# A minibinder against an AraC-family regulator

Our target is a two-component transcriptional regulator of the AraC family, from Spirochaetales.

Here is its sequence: MYTLVIVDDEKELLEGLSSYFPWESIGFEVVGSFGDGRSALAYCKKERVDVLLTDIRMPFMSGLELIEQLKALPTCPLFCIMSAYNDFEYAKKAISYGVQEYLVKPAAFEEIQATFEKIRHTLDGTVPSAASDTAQDAGNPLVSQTFVIVQKRLSSCTLQNIAGELGVTSSYLSRLFKEETGQNFQDYLLSVKMETARRMLESKIGYKNKEIARALGYQDTQNFCRTFRKCFGKSPQKFKTEMGQ

The site lies in its N-terminal half. One side is a helix carrying E12, L13, E15, G16, L17, S19 and Y20, flanked by loop residues E10, F21 and P22. The rest comes from M82 on a strand, the loop from K105 to A107, and F109 and I112 on another helix. So picture a largely hydrophobic surface with an acidic edge.

We start from this 65-residue minibinder: MSEKEKVYEAIAKYIAQLPEPAKSRFEFIANFALAEYDPNDPKSREEAAKLLGWVKEMVEKAKQQ

Predicted complex (target, then binder):
């Protein structure tokens, strides 16, 4: 069951979507519903959310501003927009922000259901996604799929197994990744792992270093700790202690 | 006329009494809330009854301002 947050300043529609759409039948549980972008942002900073469904036009913080703020976080939900406007300019902006799906209100039940079934398949990792990297230049889809695979299989992905899944050589994917992103794949993977570690240390769950190391695919906790210190200038224990202040 | 259509029409009569924008919002909600309505499922009937109660409350609120 994937988690869903719904954001819409129209109170009746917010309650209607949250309470009367059969989300559970298609594999989603609504864990938050918010009438404004700031409340939704605050929730998503504290809690992991798999999907955000948001309106665009809301007072104080638009749905696109909300998405922009969430994309700055170490992990972010997949995004779906549902808006009263079938405006070409809003659709273009949504694509550039890497929104997974765009719906126009009032969308048919079957359209909403089919859209969220596609989103669920992306979360399951059964269909390559035009995820966050479709908002970059018209980059190679192999690089975009690489980003998605890393986000979904962080602990176990390697350049070799990603290249194998994509039907190309590791050498080709490595070169293409560097050309498109300006960064070699191992440095990118390290950065994602270290940002994930930071979020786990900041979590109220209280993850231990061994648990974090395992989640990131380190077999040796001491290698994880040394790498973390190289990236952040302090050990995981020291980082956690200073965070508590 | 199917039982689903009868339930939808009963709810729609109350939705029609709402001012905009509430009328359009509840038309949208009713379409997805009743999309898989099953008159043989007690949970389906309960959810339809809850929706009807909600619409009636909104109609009453609109009369009182």
């Amino acid at each position: 069951m994937y988690t869903l947050v719904i954001v819409d300043d129209e109170k009746e529609l917010l309650e209607g979507l949250s309470s009367y759409f059969p989300w559970e039948s298609i594999g989603f549980e609504v864990v938050g519903s918010f009438g404004d972008g700031r409340s939704a942002l605050a929730y998503c900073k504290k809690e992991r959310v798999d999907v955000l469904l948001t309106d665009i036009r809301m007072p104080f913080m638009s749905g696109l501003e909300l998405i922009e703020q969430l994309k700055a976080l170490p992990t972010c939900p997949l995004f779906c927009i549902m808006s009263a406007y079938n405006d070409f300019e809003y659709a273009k902006k949504a694509i550039s922000y890497g929104v997974q799906e765009y719906l126009v209100k009032p969308a048919a039940f079957e359209e909403i259901q089919a859209t969220f079934e596609k989103i669920r398949h992306t979360l399951d990792g059964t269909v390559p996604s035009a995820a966050s990297d479709t908002a970059q230049d018209a980059g190679n889809p192999l690089v975009s799929q690489t980003f998605v695979i890393v986000q979904k299989r962080l602990s176990s992905c390697t350049l070799q197994n990603i290249a194998g899944e994509l039907g190309v050589t590791s050498s080709y994917l490595s070169r293409l990744f560097k050309e498109e992103t300006g960064q070699n794949f191992q440095d990118y993977l390290l950065s994602v792992k270290m940002e994930t570690a930071r979020r786990m240390l900041e979590s109220k769950i209280g993850y231990k270093n061994k648990e974090i190391a395992r989640a990131l695919g380190y077999q040796d906790t001491q290698n994880f700790c040394r790498t973390f210190r190289k990236c952040f200038g302090k050990s995981p224990q020291k980082f956690k202690t200073e965070m508590g202040q | 006329m199917s039982e689903k259509e009868k339930v939808y029409e009963a709810i729609a009569k109350y939705i029609a009494q709402l001012p905009e924008p509430a009328k359009s919002r509840f038309e949208f909600i009713a379409n997805f809330a009743l999309a898989e309505y099953d008159p043989n499922d007690p949970k389906s009937r309960e959810e339809a009854a809850k929706l009807l109660g909600w619409v009636k409350e909104m109609v009453e609120k609109a009369k009182q301002q």

Its second helix lies across the site, presenting F28, I29 and F32 to the hydrophobic surface, while R25 forms salt bridges with target E10 and E12. Its third helix runs beside the target's E12-to-Y20 stretch.

Every structure and every change in binding here is a prediction, with no measurement behind it. Each variant makes one edit to the best design so far, which we call the reference.

## The hydrophobic surface and its rim

We begin in the binder's second helix with F32→H, and the modelled interface deteriorates sharply. In the reference, this phenylalanine sits among target G16, L17, Y20, F21 and F109. The histidine variant cannot be placed on the target with confidence, so we have no new contacts to read. Histidine keeps a flat ring, but a smaller and more polar one, which probably suits these oily neighbours poorly.

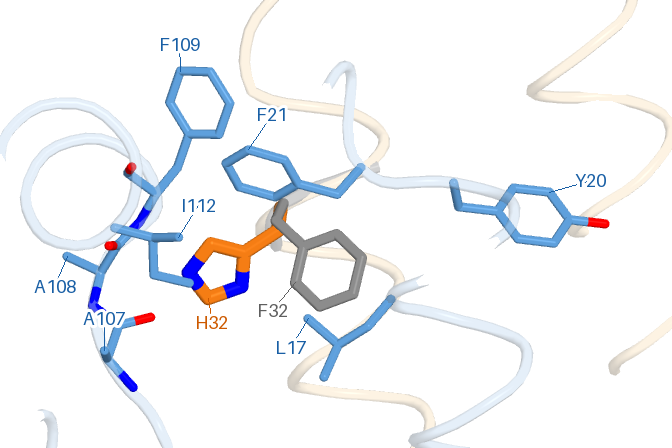
Binder F32→H laid onto the reference pose, with the old side chain in gray, the new one in orange, and target residues including L17, Y20, F21 and F109 in blue. Throughout, dashed lines are the polar contacts of just the one model drawn; the text counts only contacts that most of the models share.

On the binder's third helix, W54→R is predicted to bind far more weakly. The tryptophan covers target E12, E15, G16 and Y20; with arginine, no reliable arrangement emerges. You might expect a positive charge to suit those glutamates. But glycine leaves the target helix's backbone exposed, and a broad ring is likely a better cover for it than a flexible, charged chain.

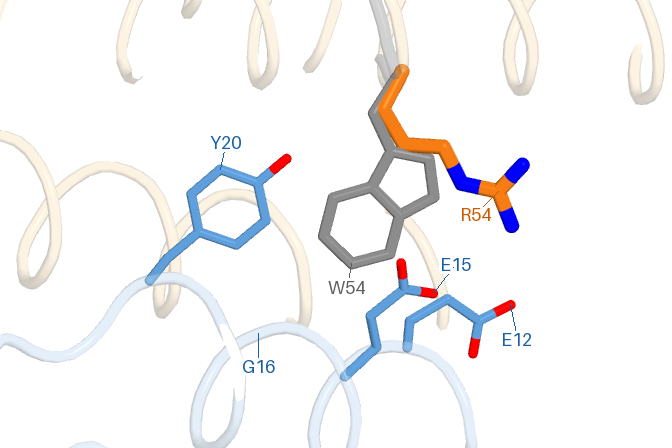
Binder W54→R overlaid on the reference pose, beside target E12, E15, G16 and Y20.

In the loop after the binder's second helix, E36→D underperforms in silico. The glutamate rests against target F109, while the aspartate variant's placement is uncertain. Both carry the same charge, so the cost may come from losing a methylene group that helps reach the ring.

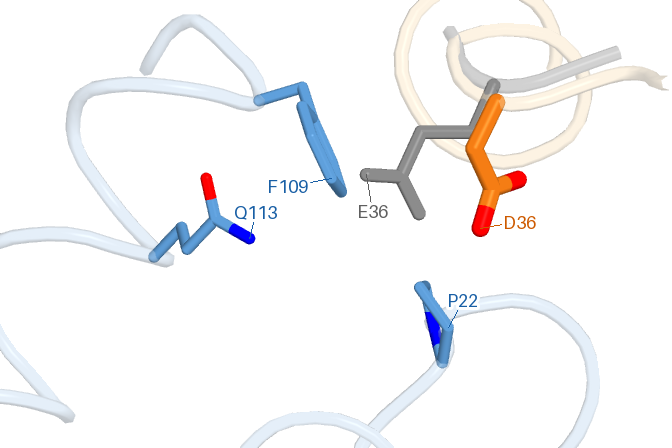
Binder E36→D, with target P22, F109 and Q113.

Back on the binder's second helix, F32→I is strongly disfavored by the calculation. We get no dependable picture of what replaces phenylalanine's contacts with target L17, Y20, F21 and F109. Isoleucine is thoroughly hydrophobic, which suggests that this pocket also asks for reach and a flat aromatic shape.

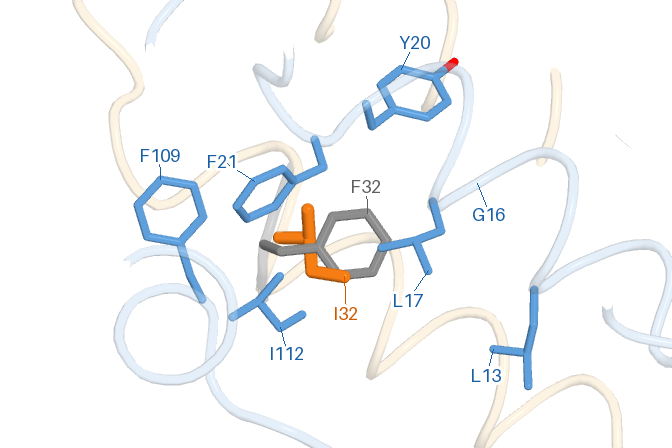
Binder F32→I among target residues including G16, L17, Y20, F21 and F109.

One turn earlier, F28→G is far inferior by the score. This binder phenylalanine spans target L13, M82, K105, P106, A107 and I112, and without it the binding geometry is unresolved. Glycine presumably leaves that hollow empty, and its flexibility may loosen the binder's helix too.

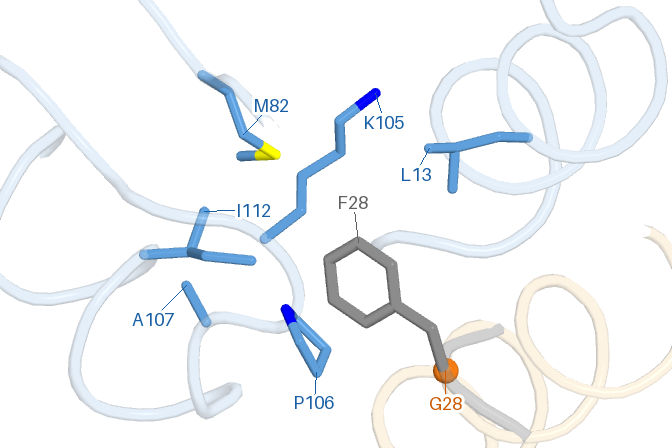
Binder F28→G superimposed on the reference pose, with target L13, M82, K105, P106, A107 and I112.

## Along the target helix

Now take K50→I, on the binder's third helix, which underperforms by a wide margin in silico. The lysine only grazes target Y20, and the isoleucine variant has no trustworthy placement, so the contacts do little to explain a loss this large. One possibility is that a short, branched, nonpolar side chain is ill suited to the edge of the interface.

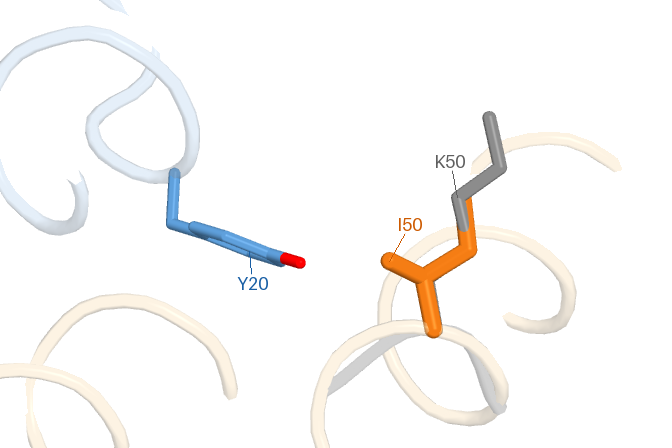
Binder K50→I laid onto the reference pose, near target Y20.

With F26→Y, on the binder's second helix, the modelled interface deteriorates badly. The phenylalanine lies against target E12, and we cannot say where the tyrosine settles. The only addition is a hydroxyl, which might crowd its neighbours or be costly to bury, but the contacts leave the cause open.

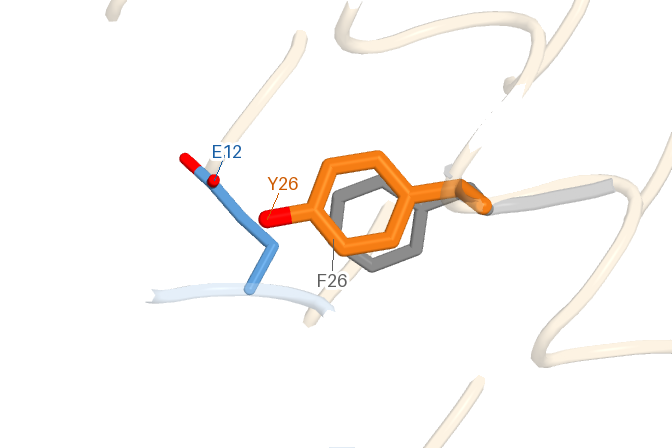
Binder F26→Y overlaid on the reference pose, next to target E12.

The calculation heavily disfavors L51→W, on the binder's third helix. Leucine sits against target Y20, whereas the tryptophan variant yields no convincing complex. The likely problem is bulk: a double ring may not fit between the binder's helix and that tyrosine. The starting design is still our reference.

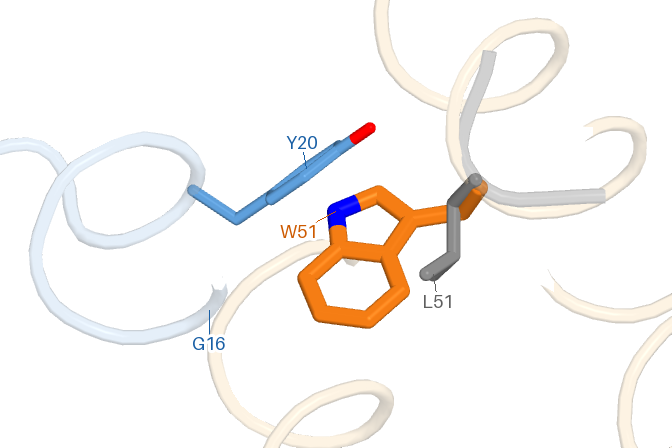
Binder L51→W set onto the reference pose, with target G16 and Y20.

## Around target F109 and Y20

Returning to the binder's loop, E36→P is predicted to bind more tightly. Proline keeps the contact glutamate makes with target F109 and also meets target P22. Its compact, uncharged ring plausibly suits these nonpolar partners better than either acid, and it may steady the loop. We carry P36 forward in the new reference.

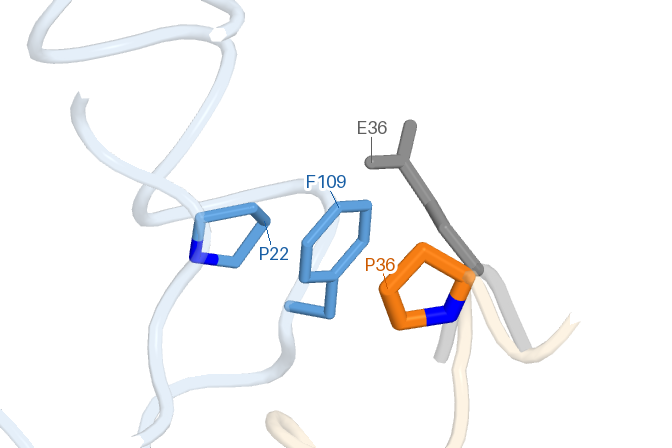
Binder E36→P, with the previous binder laid onto the new pose beside target P22 and F109.

Against that reference, A33→F on the binder's second helix is much inferior by the score. Alanine's methyl group touches target Y20; the phenylalanine variant cannot be positioned reliably. If a methyl already reaches the target, there is probably little room for a ring.

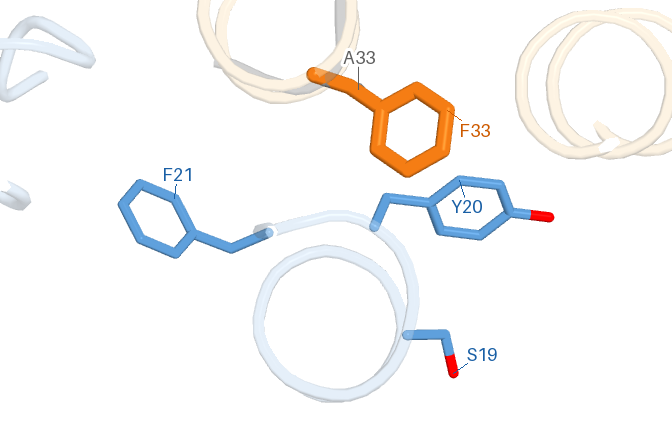
Binder A33→F superimposed on the reference pose, with target S19, Y20 and F21.

Next, L51→P greatly underperforms in silico. The binder's leucine leans on target Y20, and with proline the model gives no clear binding mode. This position is inside the third helix, where proline cannot donate the usual backbone hydrogen bond. It may therefore distort the helix as well as give up leucine's fit.

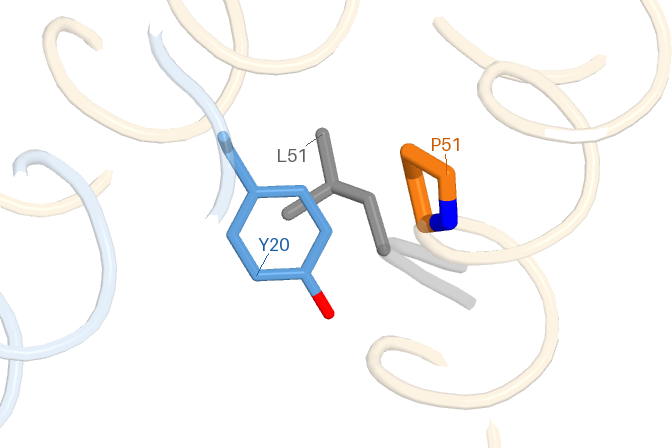
Binder L51→P laid onto the reference pose, beside target Y20.

Binder K50→I, now in the presence of P36, is predicted to bind much more weakly. Once more, a glancing contact with target Y20 gives way to an uncertain complex. The loop edit apparently does nothing to make isoleucine acceptable.

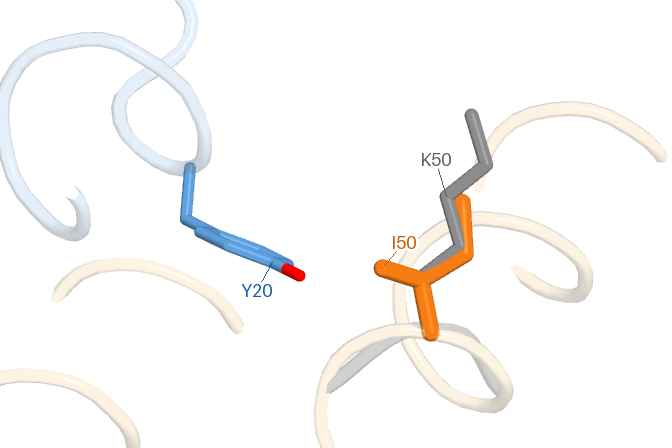
Binder K50→I overlaid on the pose of the P36 reference, near target Y20.

## From target E12 to the aromatic cluster

At the beginning of the binder's second helix we have A22→L, and the modelled interface improves. Alanine has no consistent contact with the target, but leucine reaches target E12. Remember that glutamate has a hydrocarbon stem beneath its charge; leucine probably gains by lying along it. L22 joins P36 in the reference.

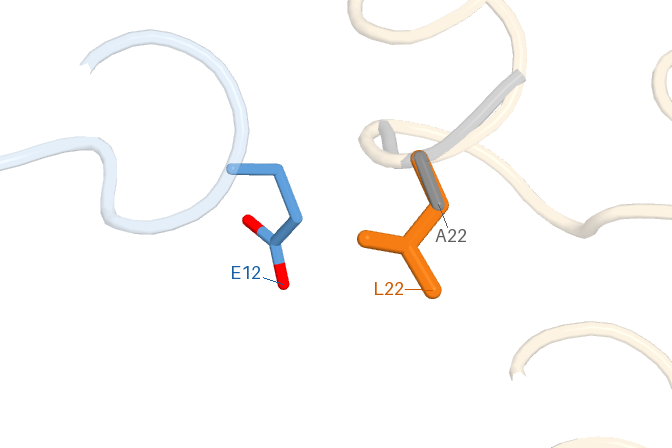
Binder A22→L, next to target E12.

With F32→V, the binder is far inferior by the score. Here we can see what changes: phenylalanine touches target G16, L17, Y20, F21 and F109, while valine retains only F21. Elsewhere, binder F28 picks up target I112, a contact seen in the starting design but absent from the current reference. That does not make up the loss, and valine seems simply too short to fill the pocket.

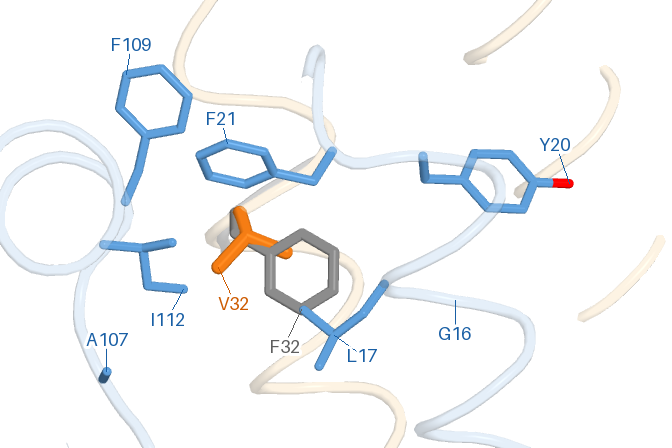
Binder F32→V, with target residues including G16, L17, Y20, F21, F109 and I112.

On this same reference, binder L51→W makes the modelled interface deteriorate severely. Leucine's contact with target Y20 again has no credible replacement. Seeing this in two backgrounds supports the idea that space here is limited.

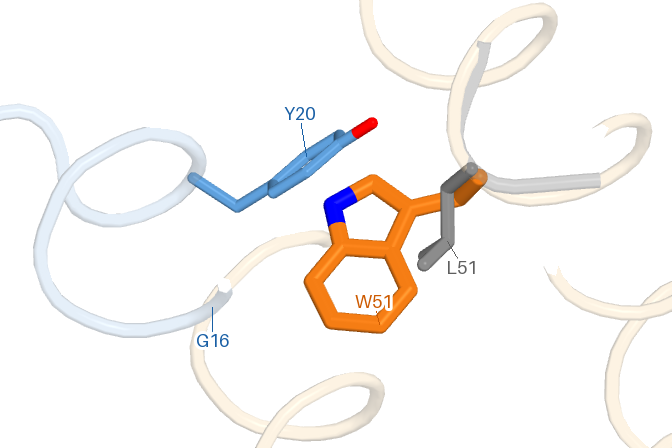
Binder L51→W superimposed on the reference pose, near target G16 and Y20.

Binder F32→D is strongly disfavored by the calculation. The ring that nestles among target L17, Y20, F21 and F109 is gone, and the variant's position is undetermined. Aspartate likely pays twice, leaving space unfilled and bringing a charge into nonpolar surroundings.

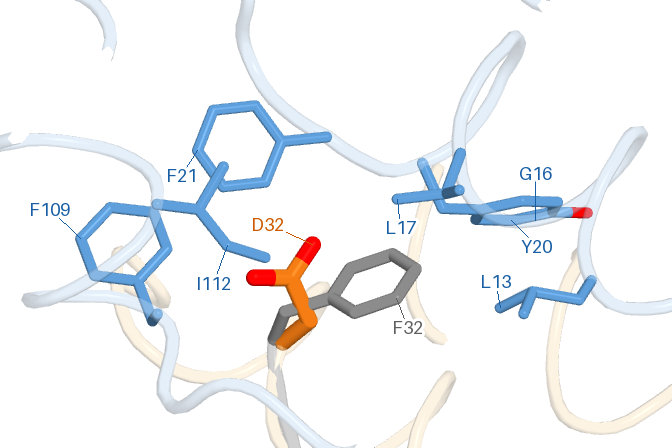
Binder F32→D set onto the reference pose, among target residues including L13, L17, Y20, F21 and F109.

On the binder's third helix, K50→R outperforms the reference in silico. Where lysine merely brushes target Y20, arginine lies against it and makes a hydrogen bond to it. The charge is unchanged, so the gain probably comes from the flat guanidinium group, which offers both a packing surface and hydrogen-bond donors at the end of a long chain. Isoleucine has neither that reach nor those donors. We keep R50.

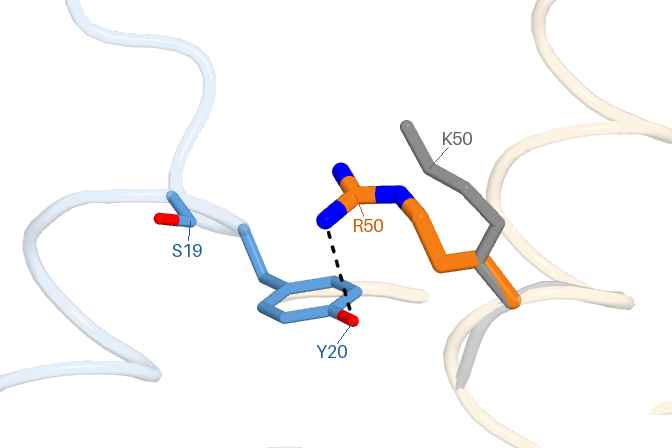
Binder K50→R, with the previous binder laid onto the new pose beside target S19 and Y20.

## The whole interface

The best design in this series combines A22→L, E36→P and K50→R, and it is predicted to bind far more tightly than the start.

Here is its sequence: MSEKEKVYEAIAKYIAQLPEPLKSRFEFIANFALAPYDPNDPKSREEAARLLGWVKEMVEKAKQQ

Its interface is modelled with confidence. Binder L22 meets target E12, and binder R50 keeps its hydrogen bond to target Y20. Binder P36 still rests on target F109, although its contact with target P22 no longer appears.

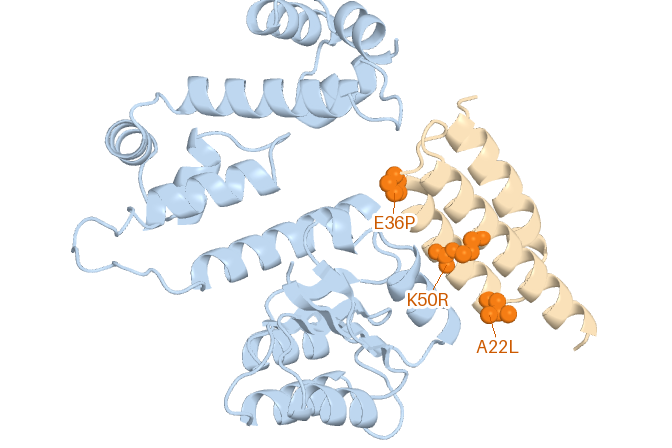
The final complex, with the target in pale blue, the binder in pale orange, and the side chains from A22→L, E36→P and K50→R as orange spheres.

So what does this target want? The predictions favor large aromatic side chains at the heart of the binder's interface: F28 between target L13, M82 and the K105 loop, F32 in the aromatic pocket, and W54 over target G16. Around target Y20, they favor a small alanine at binder position 33, a medium-sized leucine at 51, and an arginine at 50 that can both pack and hydrogen-bond.

At the edges, they favor binder proline 36 against target F109, and nonpolar binder L22 and F26 against target E12. The salt bridges from binder R25 and the packing of I29, A35 and M58 appear in both the starting and final models, though no variant tests them.

What the predictions advise against is shrinking the binder's aromatic anchors or making them polar, adding a hydroxyl at 26, and adding bulk at 33 or 51. They also disfavor aspartate at 36, isoleucine at 50, and proline within the helix at 51.